# Substitutions in an antibody Fv against a YhbY family protein

The target is a YhbY family RNA-binding protein from Gammaproteobacteria.

Target sequence: MNLTEKHKKQLRKLGHSLKPVVIIAGQGLKETVIDATNEALDAHELIKIRLRAGDRDERKQILESLTEQTAATLVGQIGFTALLFRRNRKKPKIDFAKRS

Starting Fv: VH: EVKLHQSGAELVNPGASVKISCKAPGYTNTLIAFEWVKQRPGHGLEWIGEIYQGYGTTNYNEKFKDKATFTADTSSNTAYMQLSSLTSDDSAVYYCAKGAKYYWGQGTTVTVSS VL: DIELTQSPSSMYASLGERVTITCKASQDISSYFNWFQQKPGKSPKTLIYHSDYLMDGVPSRFSGSGSGQDYSLIISSLEFEDMGIYYCLQRRRSSATFGGGTKLELK

The predicted pose of the binder on its target:
Amino acid sequence: MNLTEKHKKQLRKLGHSLKPVVIIAGQGLKETVIDATNEALDAHELIKIRLRAGDRDERKQILESLTEQTAATLVGQIGFTALLFRRNRKKPKIDFAKRS
Amino acid sequence: EVKLHQSGAELVNPGASVKISCKAPGYTNTLIAFEWVKQRPGHGLEWIGEIYQGYGTTNYNEKFKDKATFTADTSSNTAYMQLSSLTSDDSAVYYCAKGAKYYWGQGTTVTVSS
Amino acid sequence: DIELTQSPSSMYASLGERVTITCKASQDISSYFNWFQQKPGKSPKTLIYHSDYLMDGVPSRFSGSGSGQDYSLIISSLEFEDMGIYYCLQRRRSSATFGGGTKLELK
Repeated sequence: MNLTEKHKKQLRKLGHSLKPVVIIAGQGLKETVIDATNEALDAHELIKIRLRAGDRDERKQILESLTEQTAATLVGQIGFTALLFRRNRKKPKIDFAKRS
Repeated sequence: EVKLHQSGAELVNPGASVKISCKAPGYTNTLIAFEWVKQRPGHGLEWIGEIYQGYGTTNYNEKFKDKATFTADTSSNTAYMQLSSLTSDDSAVYYCAKGAKYYWGQGTTVTVSS
Repeated sequence: DIELTQSPSSMYASLGERVTITCKASQDISSYFNWFQQKPGKSPKTLIYHSDYLMDGVPSRFSGSGSGQDYSLIISSLEFEDMGIYYCLQRRRSSATFGGGTKLELK
């Protein structure tokens, strides 16, 4: 899904107060982490991830692998947290048209 | 860039080993797997396995666990597959691919002489 | 071990026709699923990843659908360049399985 910069800004605003629902520890991306991320994206579309691994470059590599495997979009990252978005085409949750 | 480059064709004797390389220039992420796939002439695709070089993790299709061995050189973004104890059944085109999206290499033909 | 049953194994279709190819998994694979096209003498090419996401440069007449165990590749209006063999792949549980392939030939 291709998100506009306007939509990404809206998602970052919505995501600011979210609690992390997936935590990625030092052993990286096991399949259980991928499964949990997919389930959370299906349930919420917009989720917050907390990374407990490595330096900045390692965190970037983890997020690239995660988003590739889940087909999610990285919409924001600050330090050890990241916001991921994936549209649930069967049951959309977030309405862009009404609340900018 | 998404182009993977594999080593050239091999003509080998039965019982020998061969090592196929797969380079992924510009793909520096070691947490994205290299995939290996076999295709015999006139047949479908068979998954051989994968390697995550940054984690040191390998996953093999059970059918190939005694046939194939994966290694990688992180500094050159190159994955390797060694095939051992070659027989005529190992004559095939071998593909590498990278990532869950499967960016494919061009294939390496291995021919085991009778 | 997750099995994929791909159907049909071969088919003929006319230009402009809607084509549907299906894969059924032996257990839930939760959209860990790709579609590929292979032309004679060429490497496979990824068309669709994660069940319904189109790869860049793939024509919009291609689409994917499905979830759980049942997945489909759809070509909305067949073109001559679409002839070839199509394969599905499941990639769940640190393993992968290809479907048996579908040879698509022009009628």

Every structure and outcome here is a computational prediction, with no bench measurement behind it. Residues are numbered sequentially along each chain.

In the starting design, our first baseline, heavy-chain N29 to I32 in CDR-H1 lie along the target helix bearing Q61, I62, E64 and S65. Heavy-chain A100 meets target E68 and Q69 farther along. The light-chain CDR-L1 and CDR-L3 loops face another target helix at E31, I34, D35 and N38, while CDR-L2 reaches target loop residues A71, R86 and R89.

## 1. Light-chain D52→E

Light-chain D52→E is probably a neutral change. Either acid at this CDR-L2 position forms a salt bridge with target R89, whose flexible side chain may accommodate the extra length. The baseline keeps D52.

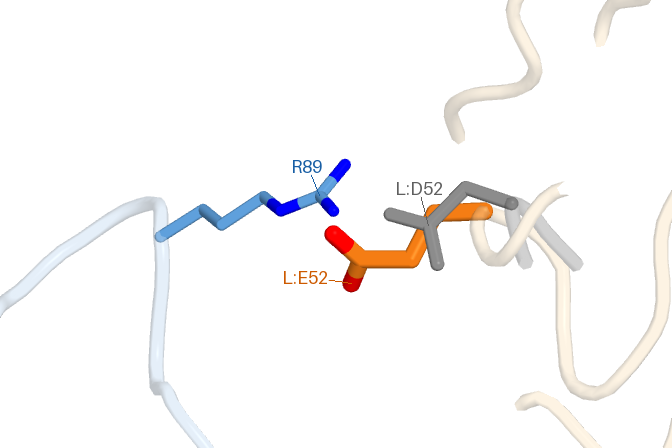
Light-chain D52→E beside target R89, with the old side chain in gray, the new one in orange and the target in blue. These views use one predicted model apiece and draw its polar contacts as dashes; only those that persist from model to model count as bonds in the text.

## 2. Heavy-chain N29→G

After heavy-chain N29→G, predicted affinity is far lower. The asparagine rests against target Q61 and hydrogen-bonds to its backbone and to E64. With glycine, the Fv cannot be placed reliably. Losing the amide and loosening CDR-H1 could both contribute, and N29 stays.

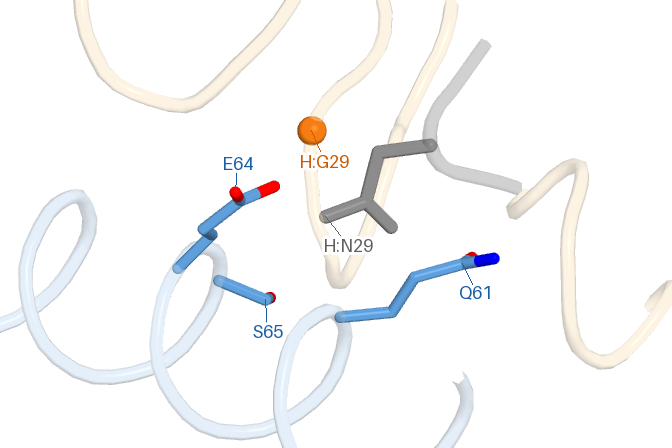
Heavy-chain N29→G, laid onto the earlier pose, with target Q61, E64 and S65.

## 3. Heavy-chain A100→S

The heavy-chain A100→S design is expected to match the baseline's affinity. This CDR-H3 position keeps its backbone hydrogen bond to target E68 and trades contact with Q69 for further bonding to E68. Elsewhere, light-chain Y53 leaves target A71 and light-chain R92 loses its salt bridge to target D35, perhaps offsetting the gain. A100 stays.

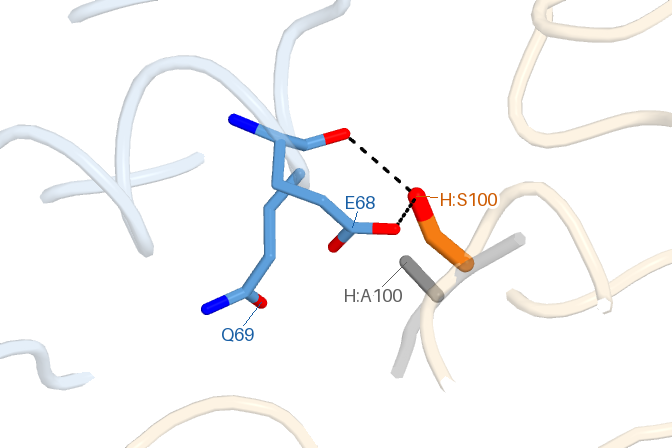
Heavy-chain A100→S beside target E68 and Q69.

## 4. Light-chain R93→F

Light-chain R93→F probably makes little difference to binding. This CDR-L3 residue hydrogen-bonds to target E31 through its backbone, which phenylalanine also does. The baseline is unchanged.

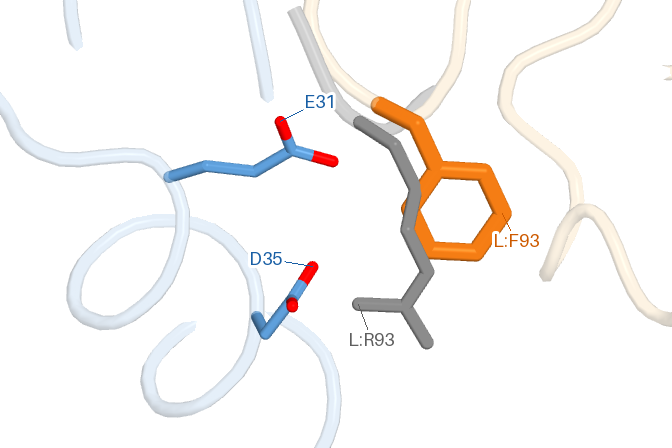
Light-chain R93→F near target E31 and D35.

## 5. Heavy-chain Y55→P

With heavy-chain Y55→P, computed affinity is higher. The CDR-H2 tyrosine lies against target G28 and hydrogen-bonds to the backbone of L29, whereas proline makes no lasting contact. The contacts do not explain the gain, though proline may favor a useful loop shape. This design becomes the baseline.

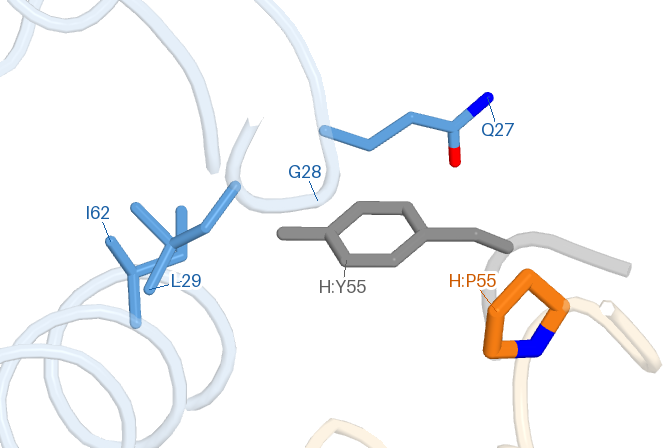
Heavy-chain Y55→P with target Q27, G28, L29 and I62.

## 6. Heavy-chain G99→Y and light-chain Y53→N

The design combining heavy-chain G99→Y and light-chain Y53→N is predicted to bind about as well as the baseline. In CDR-H3, glycine only grazes target E68, while tyrosine leans on Q69. In CDR-L2, the smaller asparagine keeps target A71 but gives up M1, R86, R87 and R89.

Hydrogen bonds from heavy-chain A100 to target E68 and from light-chain H50 to target R86 also disappear. Gains and losses may cancel, and neither substitution is kept.

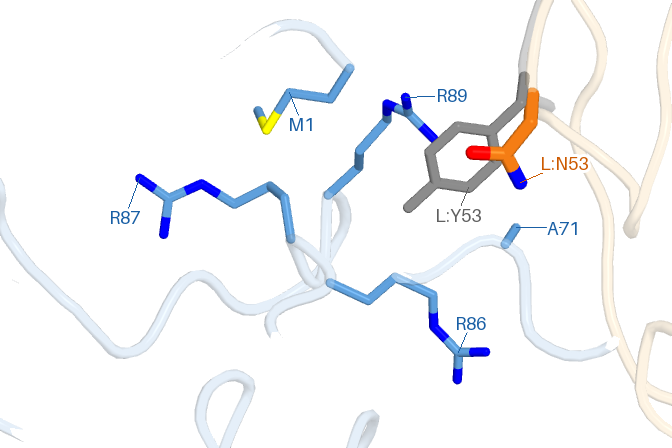
Light-chain Y53→N among target M1, A71, R86, R87 and R89.

## 7. Light-chain H50→L

Light-chain H50→L gives a weaker predicted binder. The CDR-L2 histidine hydrogen-bonds to target N38 and R86 and nestles against T70, A71 and R86. Leucine retains only T70, suggesting that this site suits a polar ring. Light-chain S67 also loses its bond to target K90, although light-chain R92 gains a salt bridge to target E31. H50 stays.

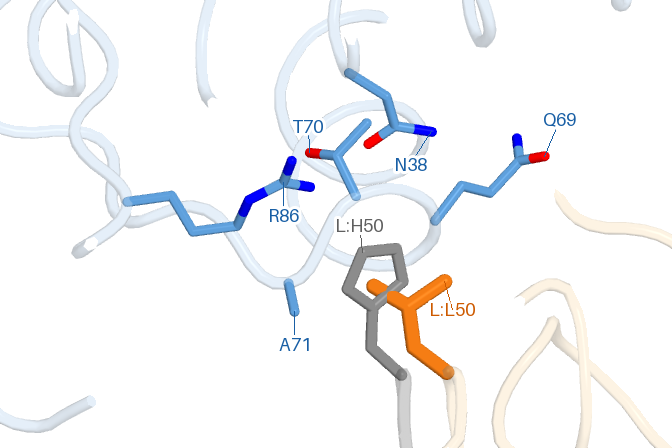
Light-chain H50→L with target N38, Q69, T70, A71 and R86.

## 8. Light-chain D52→S and R92→F

After light-chain D52→S and R92→F, modelled affinity is lower. Serine still hydrogen-bonds to target R89 but cannot form the aspartate's salt bridge, and light-chain Y53 slips off R89. In CDR-L3, phenylalanine gives up the arginine's salt bridge to target D35 and finds no stable partner. Lost charge pairing is a plausible cause, but the two effects cannot be separated. Both substitutions are dropped.

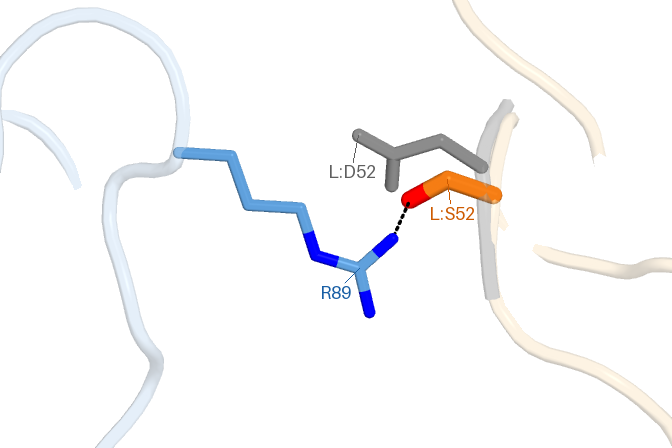
Light-chain D52→S beside target R89.

## 9. Heavy-chain L31→Y

The heavy-chain L31→Y design is expected to gain affinity. Tyrosine preserves leucine's contacts with target Q61 and I62 and its backbone hydrogen bond to S65. It also reaches target E58, resting against it and forming a hydrogen bond. The longer, hydroxyl-tipped side chain seems to suit a patch that is partly nonpolar and partly acidic. Y31 joins the baseline.

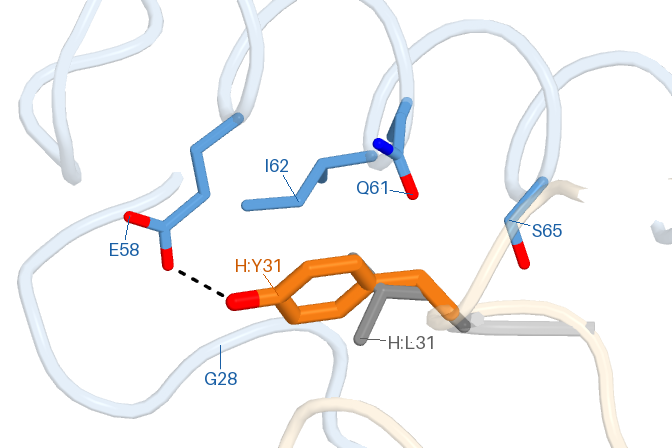
Heavy-chain L31→Y with target G28, E58, Q61, I62 and S65.

## 10. Light-chain Y32→L

Light-chain Y32→L is likely a neutral substitution. The CDR-L1 tyrosine sits against target I34 and D35 and hydrogen-bonds to D35 and N38, while leucine keeps only I34. Light-chain R93 also loses its backbone bond to target E31. New hydrogen bonds may compensate, from light-chain H50 to target N38 and from light-chain R91 to the backbone of target Q69. The baseline stands.

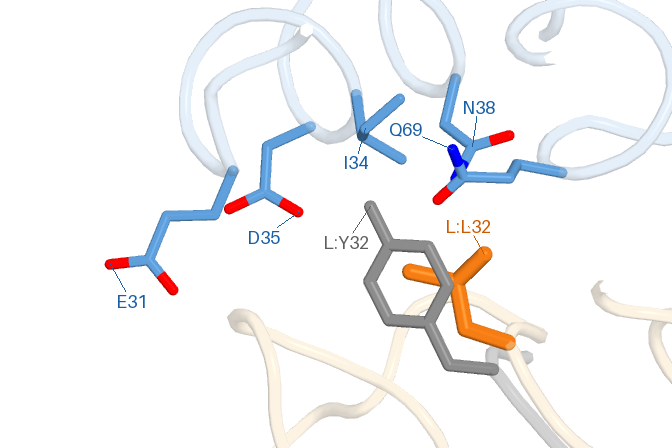
Light-chain Y32→L with target E31, I34, D35, N38 and Q69.

## 11. Light-chain Y32→F and R92→N

Following light-chain Y32→F and R92→N, predicted affinity falls. The tyrosine's hydrogen bonds and the arginine's salt bridge to target D35 vanish, and the pose shifts, leaving phenylalanine just brushing target E68, Q69 and A71.

Heavy-chain A100 and K101 and light-chain Y49 lose contacts, while heavy-chain I32 and Y52 and light-chain D28 gain others. Releasing target D35 from both loops at once may let the Fv slide. Neither substitution is carried forward from this design.

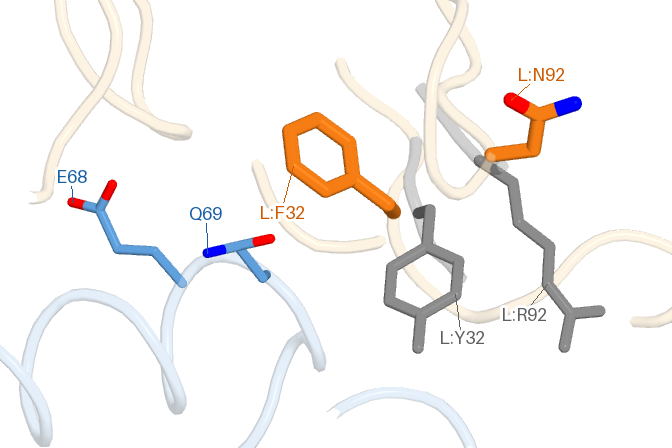
Light-chain Y32→F and R92→N near target E68 and Q69, with the old binder laid onto the new pose.

## 12. Heavy-chain Q53→L and light-chain Y32→F

The design with heavy-chain Q53→L and light-chain Y32→F is predicted to bind more tightly. Neither residue at the CDR-H2 position touches the target consistently. Phenylalanine lacks the tyrosine's hydrogen bonds but lies against target I34 and N38. Light-chain S30 and H50 gain hydrogen bonds to target N38, and H50 also to the backbone of target Q69, while light-chain R93 loses its backbone bond to target E31.

Neither substitution can be credited alone, though the contrast with design 11 hints that light-chain R92 matters. Both enter the baseline.

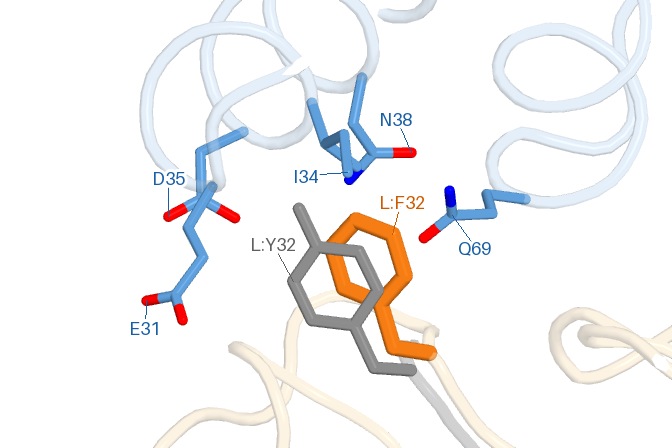
Light-chain Y32→F with target E31, I34, D35, N38 and Q69.

## 13. Heavy-chain T30→E

Heavy-chain T30→E comes out as probably neutral. Glutamate loses threonine's side-chain hydrogen bond to target Q61 but keeps the backbone one. Heavy-chain Y27 now touches target Q61 and bonds to E64, possibly making up the difference. T30 stays.

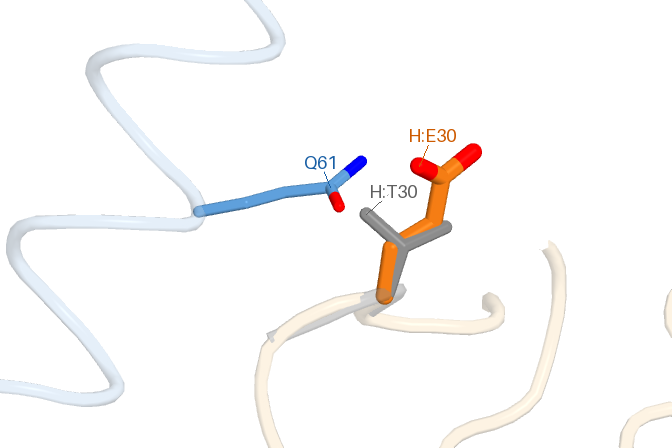
Heavy-chain T30→E beside target Q61.

## 14. Light-chain R93→Y and S94→K

After light-chain R93→Y and S94→K, computed affinity is about the same. In the current baseline, the arginine forms salt bridges with target E31 and D35, and the serine hydrogen-bonds to E31. Both replacements rest against E31, with lysine bonding through its backbone, and heavy-chain Y27 gains a bond to target E64. These particular salt bridges appear replaceable. Neither substitution is kept.

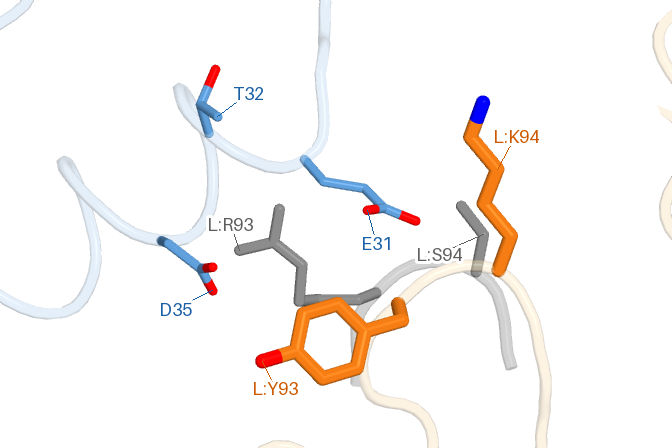
Light-chain R93→Y and S94→K with target E31, T32 and D35.

## 15. Light-chain S94→G

The light-chain S94→G design is expected to retain the baseline's affinity. Glycine loses serine's hydrogen bond and only skims target E31, so that bond seems to contribute little, perhaps because water can replace it. S94 stays.

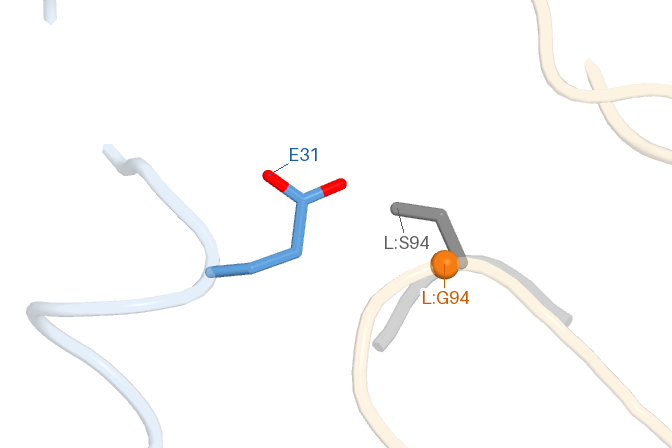
Light-chain S94→G beside target E31.

## 16. Heavy-chain N29→D and light-chain D52→Y

Heavy-chain N29→D with light-chain D52→Y yields a much weaker predicted binder, and no dependable pose emerges. Aspartate cannot donate asparagine's hydrogen bonds to target Q61 and E64, and would put a negative charge near E64. Tyrosine cannot maintain the salt bridge to target R89. Either could be responsible, although design 2 already shows heavy-chain position 29 to be sensitive. Both are dropped.

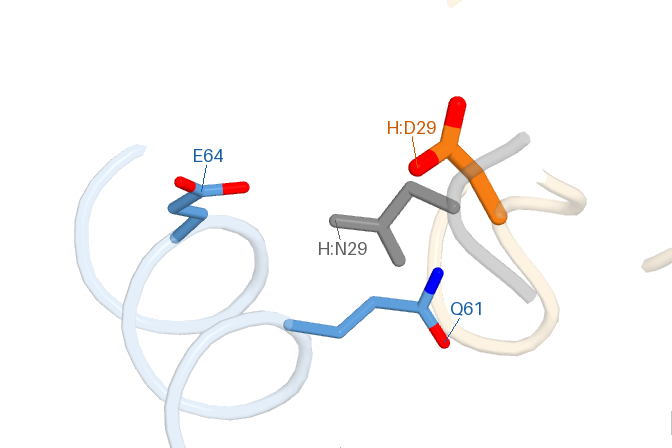
Heavy-chain N29→D with target Q61 and E64.

## 17. Heavy-chain K101→H

With heavy-chain K101→H, modelled affinity drops sharply. The CDR-H3 lysine lies along target E68, while the shorter, mostly uncharged histidine has no persistent contact. Heavy-chain A100 loses target Q69, light-chain S30 loses target N38, and light-chain F32 moves from target I34 to T70. Heavy-chain Y27 and I32 pick up target E68. Lysine's reach and charge may help keep both chains aligned, and K101 stays.

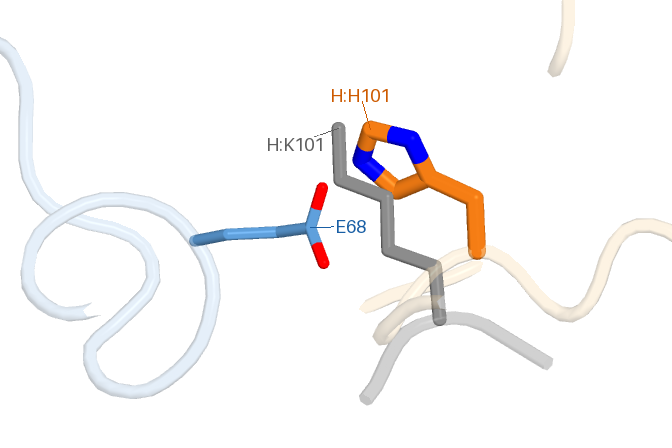
Heavy-chain K101→H beside target E68.

## 18. Heavy-chain I32→L and light-chain S94→Y

The design with heavy-chain I32→L and light-chain S94→Y is predicted to hold its affinity. Leucine keeps target S65 and exchanges E64 for E68. Tyrosine leans on target E31 instead of bonding to it, and hydrogen-bonds to the backbone of L29. Heavy-chain K101 adds a backbone bond to target E68. The exchanges appear roughly even, and the baseline stands.

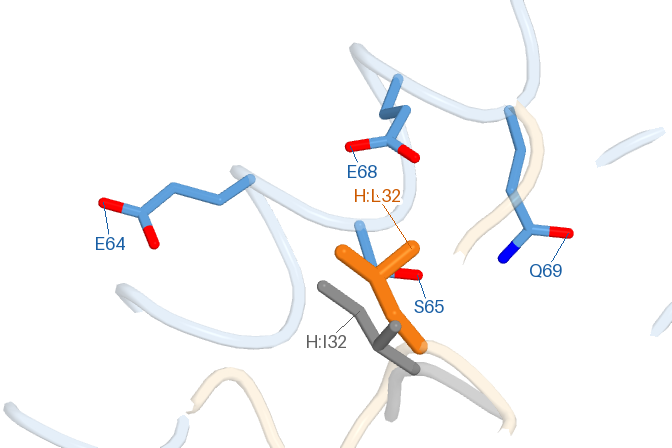
Heavy-chain I32→L with target E64, S65, E68 and Q69.

## The resulting design and what the target wants

Design 12 is the best overall, with far better predicted binding than the start and a confidently modelled interface. It carries heavy-chain L31→Y, Q53→L and Y55→P, plus light-chain Y32→F.

Final Fv: VH: EVKLHQSGAELVNPGASVKISCKAPGYTNTYIAFEWVKQRPGHGLEWIGEIYLGPGTTNYNEKFKDKATFTADTSSNTAYMQLSSLTSDDSAVYYCAKGAKYYWGQGTTVTVSS VL: DIELTQSPSSMYASLGERVTITCKASQDISSFFNWFQQKPGKSPKTLIYHSDYLMDGVPSRFSGSGSGQDYSLIISSLEFEDMGIYYCLQRRRSSATFGGGTKLELK

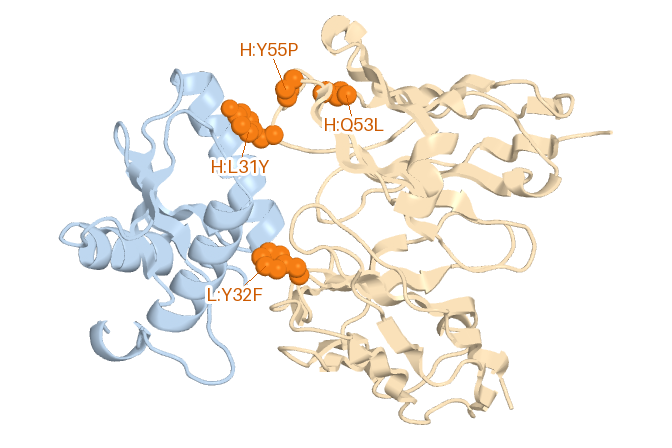
The final complex, with the target in pale blue, the binder in pale orange and side chains that differ from the start as orange spheres.

Along the target helix from E58 to Q69, the predictions favor a hydrogen-bonding amide at heavy-chain 29, a tyrosine reaching target E58 at heavy-chain 31, and lysine beside target E68 at heavy-chain 101. They also favor proline at heavy-chain 55, for reasons the contacts leave open.

On the light-chain side, they favor histidine at 50 between target N38 and R86, and accept a nonpolar side chain at 32 against target I34. An acid at light-chain 52 facing target R89 and arginine at light-chain 92 facing target D35 look worth keeping, although both are removed only in paired substitutions. Light-chain 93 and 94 tolerate variety, and heavy-chain 30 and 100 accept the changes tried, with their backbone bonds intact.

The changes to avoid, by these predictions, are glycine at heavy-chain 29, histidine at heavy-chain 101, leucine at light-chain 50, and combinations that strip the charge from light-chain 52 or 92.